# Design review of a minibinder for a DUF2442 protein

The target is a DUF2442 domain-containing protein from Bacillota.

Target sequence: MVQIKEVIPQEDYLLEVILNNGSSISLNMKSRLNTVRFRMLADQEFFRKVTSDGRFVSWGDEVEISVSEVFQLAQK

Starting binder sequence: SNNKDAYLKISRKDLKEVLDLYENGGPASFRDAIRAVVARMIGENGQPVEDELVKRVGQMAFDNAVEHREEYADIIPPSYLQ

The predicted pose of the binder on its target:
Amino acid sequence: MVQIKEVIPQEDYLLEVILNNGSSISLNMKSRLNTVRFRMLADQEFFRKVTSDGRFVSWGDEVEISVSEVFQLAQK
Amino acid sequence: SNNKDAYLKISRKDLKEVLDLYENGGPASFRDAIRAVVARMIGENGQPVEDELVKRVGQMAFDNAVEHREEYADIIPPSYLQ
């Protein structure tokens, strides 16, 4: 199973997701900040505190995105 | 332009797998070879993967390869990115 090796918050709400197979996904969260689910990410300090346990991208206990969902968000 | 909100960069190791698949006659096109590797990447552990998701993520990977074709010229023949 592909897992997240590292998540790197970038400028302007761009999130780089590096996978354990060496592939990476660049995901721009800016267009999603007006949704109920992601509105907390508009706070740049909060956005930069992103973590991952390999299976999820997480911002505290408030926002969580699975690996599958990263791909789903990327293709939209 | 429709994919400006995201892109997928496939590792050089996985691109070599794409090439091996395509050149050994499995997939009908280079895009289909990318799609097969993407499906494996997304759907490991036997989980079903939606065909539309694989198609769209595969297209993202193809578009990224086209955009960076000079970077990959040592492993992807330019004619494959037509």
């Amino acid at each position: 199973m592909v897992q997240i090796k590292e998540v790197i918050p970038q400028e302007d709400y761009l999130l780089e997701v590096i996978l354990n197979n060496g592939s990476s996904i660049s995901l721009n969260m800016k267009s999603r900040l007006n949704t109920v689910r992601f509105r907390m990410l508009a706070d740049q300090e909060f956005f930069r505190k992103v973590t991952s346990d390999g299976r999820f991208v997480s911002w505290g206990d408030e926002v969580e995105i699975s690996v599958s969902e990263v791909f789903q968000l990327a293709q939209k | 332009s429709n994919n400006k909100d995201a892109y997928l960069k496939i590792s050089r190791k996985d691109l070599k797998e794409v090439l091996d698949l395509y050149e050994n006659g499995g997939p009908a096109s280079f895009r289909d070879a990318i799609r097969a590797v993407v499906a494996r990447m997304i759907g490991e552990n036997g989980q079903p993967v939606e065909d539309e998701l694989v198609k769209r993520v595969g297209q993202m990977a193809f578009d990224n390869a086209v955009e960076h074709r000079e970077e990959y010229a040592d492993i992807i023949p330019p004619s494959y990115l037509q």

All structures and binding outcomes here are computed predictions, and none comes from an experiment.

## The second and third helices

The first candidate makes the change E44->V in the binder's second helix, where E44 rests against target M1 and hydrogen-bonds to its backbone. The change is predicted to be harmless but no help, so the starting sequence remains the working design. Valine keeps the packing and gives up the hydrogen bond, which suggests that this bond contributes little.

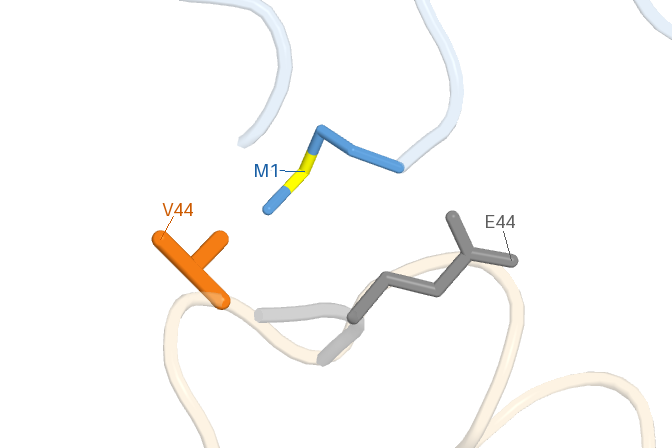
E44->V beside target M1, with the old binder laid onto the new pose, the old side chain in gray, the new one in orange and the target residue in blue. Only one of the repeated predictions is pictured each time, with dashes for its possible hydrogen bonds; the text counts only contacts that most of the models share.

In the binder's third helix, M60->H replaces a methionine lying against target A74 and Q75. Predicted binding is about the same, and M60 stays. The variant cannot be placed on the target with confidence, so the histidine's contacts are unknown.

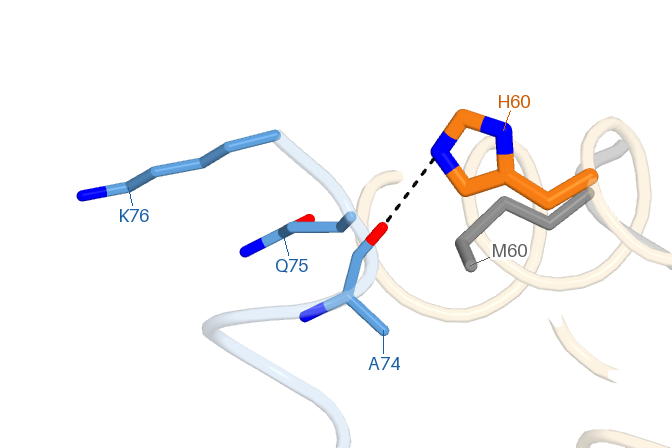
M60->H with target A74, Q75 and K76.

## The strand and the loop before it

D5->N alters a binder loop residue whose backbone hydrogen-bonds to that of target N28. The candidate is neither a better nor a poorer predicted binder, and D5 is retained. Asparagine keeps that bond and adds others to target S31 and the backbone of target K76, while binder L8 and N45 come to meet target I25 and V67, respectively. The extra hydrogen bonds may simply replace equally good ones to water.

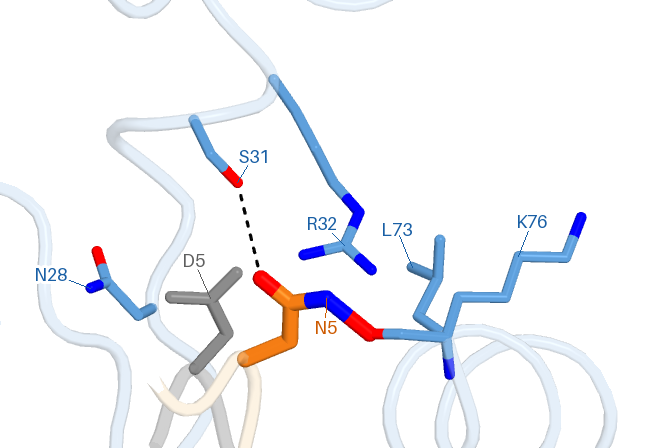
D5->N among target N28, S31, R32, L73 and K76.

On the binder's strand, Y7->T removes a ring that lies on target S26, at a position that also pairs with the S26 backbone. The result is a far better predicted binder and becomes the working design. Threonine preserves the backbone bond and loses the packing, so no new contact explains the gain. Possibly the bulky tyrosine hinders strand pairing and a small side chain lets the backbones settle together.

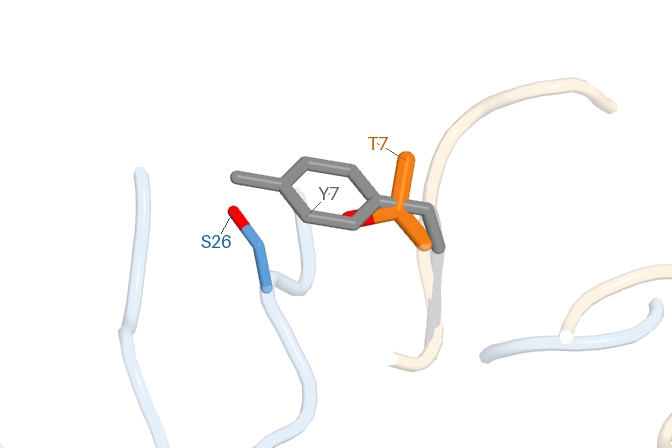
Y7->T opposite target S26.

## The first two helices and the neighboring strand

D14->S shortens a side chain in the binder's first helix that hydrogen-bonds to target N21. Its predicted effect is neutral, and it is not adopted. Serine only grazes target N21 and S23, so the aspartate's bond appears to be dispensable.

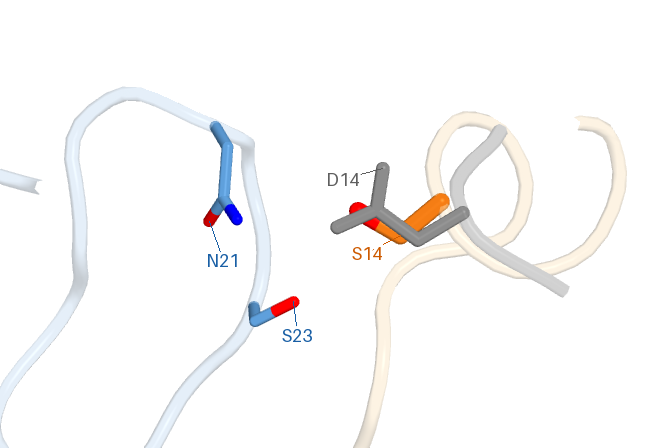
D14->S near target N21 and S23.

Binder M41, in the second helix, sits against target V2 and F71, and the next candidate carries M41->I. This is predicted to be very harmful, and the working design keeps M41. No reliable bound arrangement emerges. Both residues are hydrophobic, so shape is the likelier issue: isoleucine branches close to the backbone and lacks methionine's flexible reach.

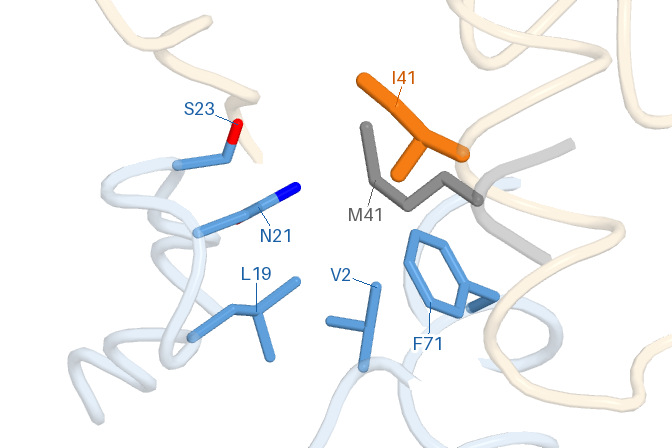
M41->I with target V2, L19, N21, S23 and F71.

L8->R puts a long, charged side chain on the binder's strand, where leucine makes only light contact with target S24 and I25. The candidate is a much poorer predicted binder and is set aside. Its position on the target is uncertain. Leucine may occupy a sheltered space, perhaps partly within the binder's own core, that cannot accept arginine's length or charge.

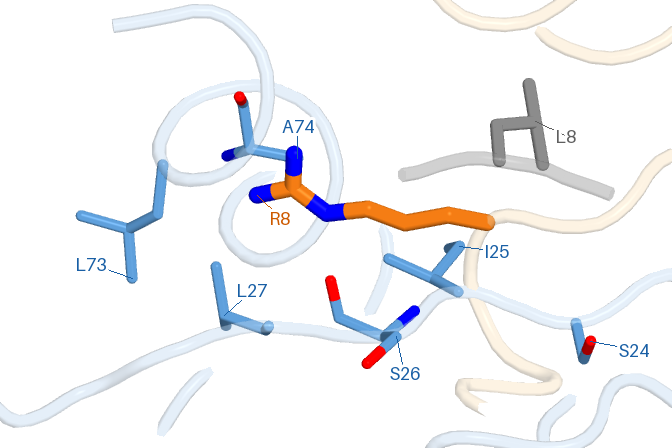
L8->R, with the variant laid onto the earlier design's pose, beside target S24, I25, S26, L27, L73 and A74.

Just past the strand, I10->L changes a binder loop residue that brushes target S23. The change is predicted to be helpful and joins the working design. Leucine's own contact with S23 is just as faint, but the surroundings shift. Binder D14 gains a hydrogen bond to target S23, binder Q47 gains one to target S68, and binder E44 meets target V2. Meanwhile, binder M41 and M60 lose their packing with target V2 and Q75, respectively. The benefit is probably indirect, arising from how the binder folds or sits.

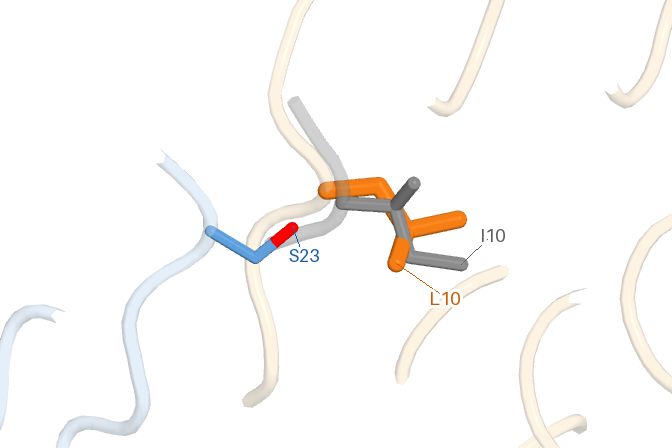
I10->L next to target S23.

D14->V replaces the binder aspartate, now hydrogen-bonded to target N21 and S23, with a small nonpolar residue. This gives a better predicted binder, and V14 is carried forward. Valine leans on target N21, and binder M41 gains both packing and a backbone bond with target V2. Binder E44 moves its packing from target V2 to M1, and binder Q47 lets go of target S68. Since serine made no difference on an earlier working design, removing the charge seems insufficient, and nonpolar contact may be what counts.

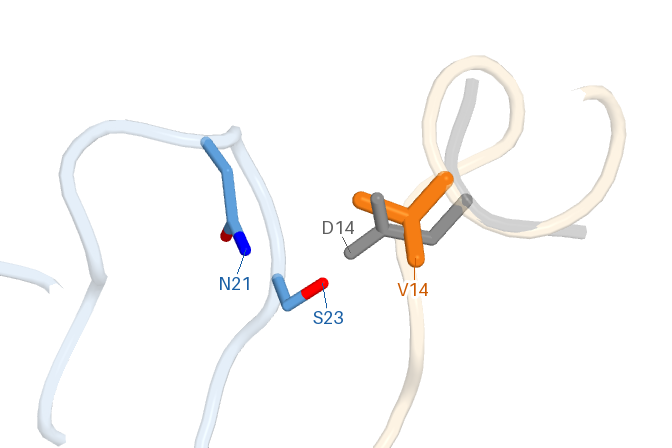
D14->V with target N21 and S23.

## The helical face and the loop after the strand

M60->D brings a negative charge to the binder position that lies against target A74 and Q75. The change is predicted to be harmful and is dropped. Aspartate forms a hydrogen bond to target Q75 but loses methionine's packing, and Q75 also loses its contact with binder L53 and its hydrogen bond from binder R56. A short, charged side chain probably covers this patch poorly, and aspartate also tends to weaken helices.

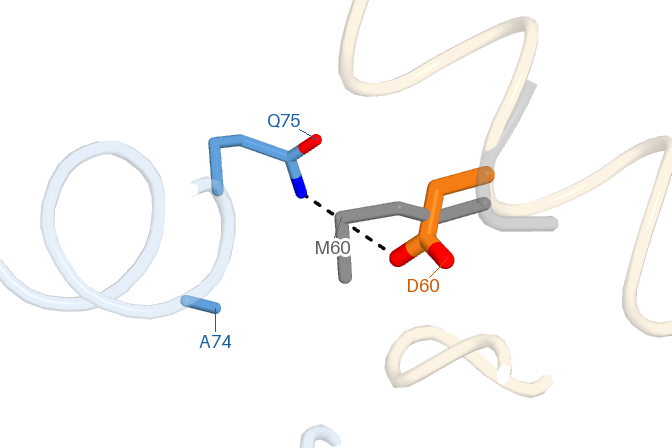
M60->D facing target A74 and Q75.

With L10->N, a polar amide replaces the binder leucine that just reaches target S23. A far poorer predicted binder results, so L10 stays. The modelled complex is too uncertain to supply contacts. Taken with the isoleucine result, this suggests that position 10 needs a well-fitting hydrophobic side chain, perhaps to brace the loop against the rest of the binder.

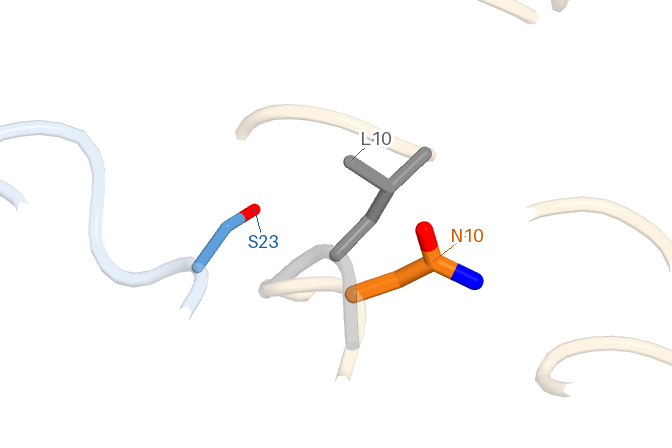
L10->N beside target S23.

One candidate combines N45->A and M60->K. Binder N45, in the second helix, scarcely contacts target M1, while binder M60 covers target A74 and Q75. Together the changes are predicted to be helpful, and both enter the working design.

Alanine nestles against target V2, V67 and F71. Lysine retains the packing with target A74 and Q75 and adds a hydrogen bond to the backbone of target K76. Binder E44 takes over the packing and backbone bond with target V2 from binder M41. Binder Q47 regains its bond to target S68, and binder L53 parts from target Q72. A small, helix-favoring residue plausibly suits the hydrophobic patch, and lysine offers a methionine-like stalk with a polar tip. Neither change appears alone, however, so the credit cannot be divided.

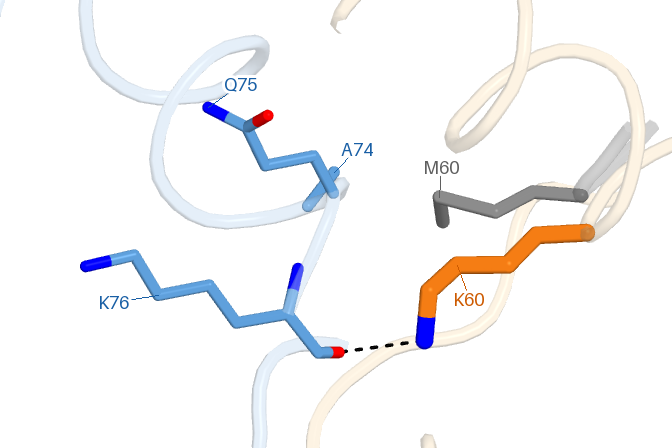
M60->K with target A74, Q75 and K76.

## Side chains along the strand and helices

K9->Q removes a charge from the binder's strand, at a residue paired through its backbone with target S24. Predicted binding is essentially unchanged, and K9 remains. Glutamine makes the same backbone bond, consistent with a position where the main chain does the work.

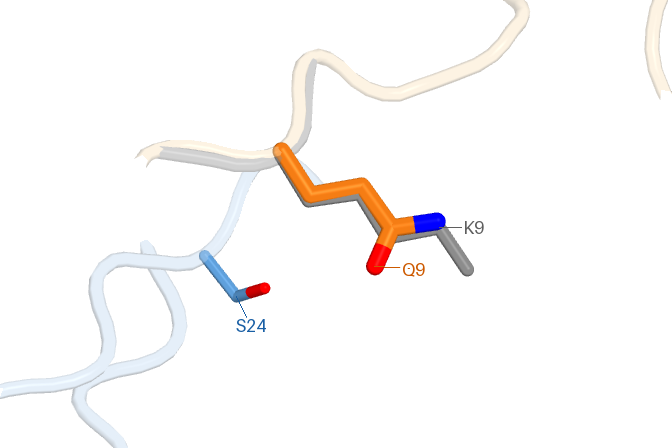
K9->Q opposite target S24.

V14->L and E44->M come together. Binder V14 touches target N21, and binder E44 rests on target M1 and V2 while sharing a backbone bond with V2. The pair is predicted to be harmless, without any gain, and neither change is kept. Leucine still meets target N21, and methionine keeps both interactions with target V2 but leaves M1. Binder K60 also loses its packing with target A74 and Q75. Both positions may be tolerant, although opposing effects could be cancelling out.

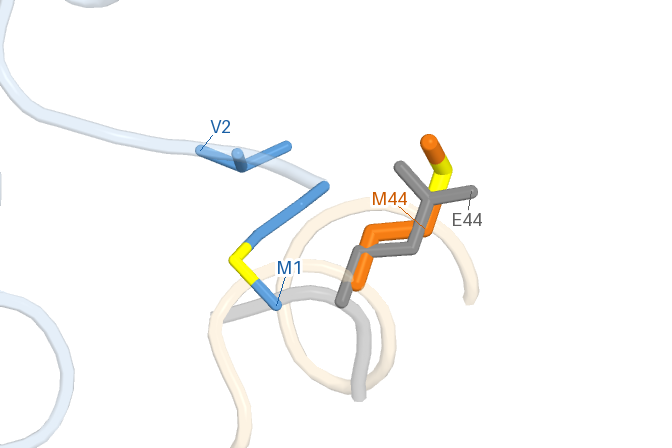
E44->M near target M1 and V2.

In the binder's third helix, R56->N shortens a side chain that lies along target Q75. The candidate is a comparable predicted binder, so the working design stands. Asparagine also reaches target Q75, suggesting that arginine's length and charge are not essential here.

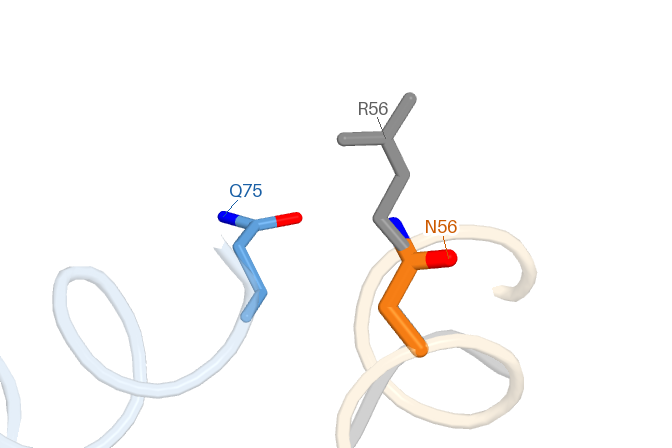
R56->N alongside target Q75.

T7->S trims a methyl group from the binder residue whose backbone pairs with target S26. The change is predicted to be neutral, and T7 is retained. The backbone bond persists, while target Q72 gains a contact with binder L53 and loses a hydrogen bond with binder Q47. Because serine does about as well, threonine's advantage over tyrosine probably owes more to small size than to branching.

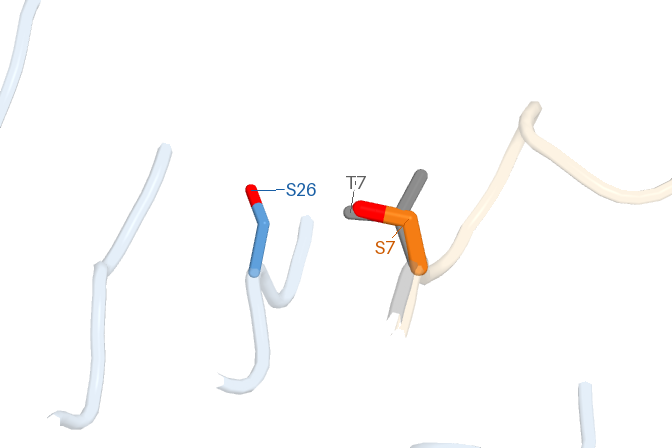
T7->S across from target S26.

## The whole interface

The best design of the series carries Y7->T, I10->L, D14->V, N45->A and M60->K. It is a far better predicted binder than the starting sequence, and its interface is modelled with confidence.

Final binder sequence: SNNKDATLKLSRKVLKEVLDLYENGGPASFRDAIRAVVARMIGEAGQPVEDELVKRVGQKAFDNAVEHREEYADIIPPSYLQ

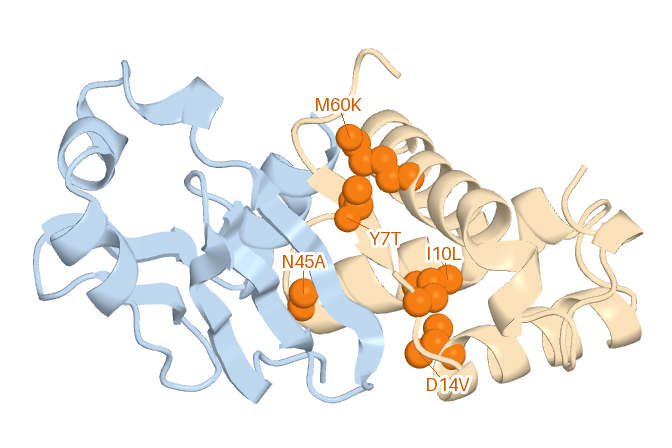
The whole final complex, with the target in pale blue, the binder in pale orange and the side chains that differ from the start as orange spheres.

The predictions favor a binder that pairs its backbone at positions 5, 7 and 9 with target N28, S26 and S24, followed by binder S11 hydrogen-bonding to target N21 and S23. Along this stretch of the binder, they prefer a small residue such as threonine or serine at 7, leucine at 8 and 10, and a nonpolar residue such as valine at 14. Positions 8 and 10 are sensitive even when their direct contact is slight.

On the helical face, the favored design covers target F71 with binder M41, I42 and A45, the last also reaching target V2 and V67. Binder Q47 hydrogen-bonds to target S68 and Q72, and binder L53, R56, V57 and K60 gather around target Q75. Alanine at 45 and lysine at 60 are supported only as a pair. Binder positions 5, 9, 44 and 56 tolerate the replacements tried, and an added hydrogen bond is no guarantee of better predicted binding. The binder residues that the predictions advise against are tyrosine at 7, arginine at 8, asparagine at 10, isoleucine at 41 and aspartate at 60.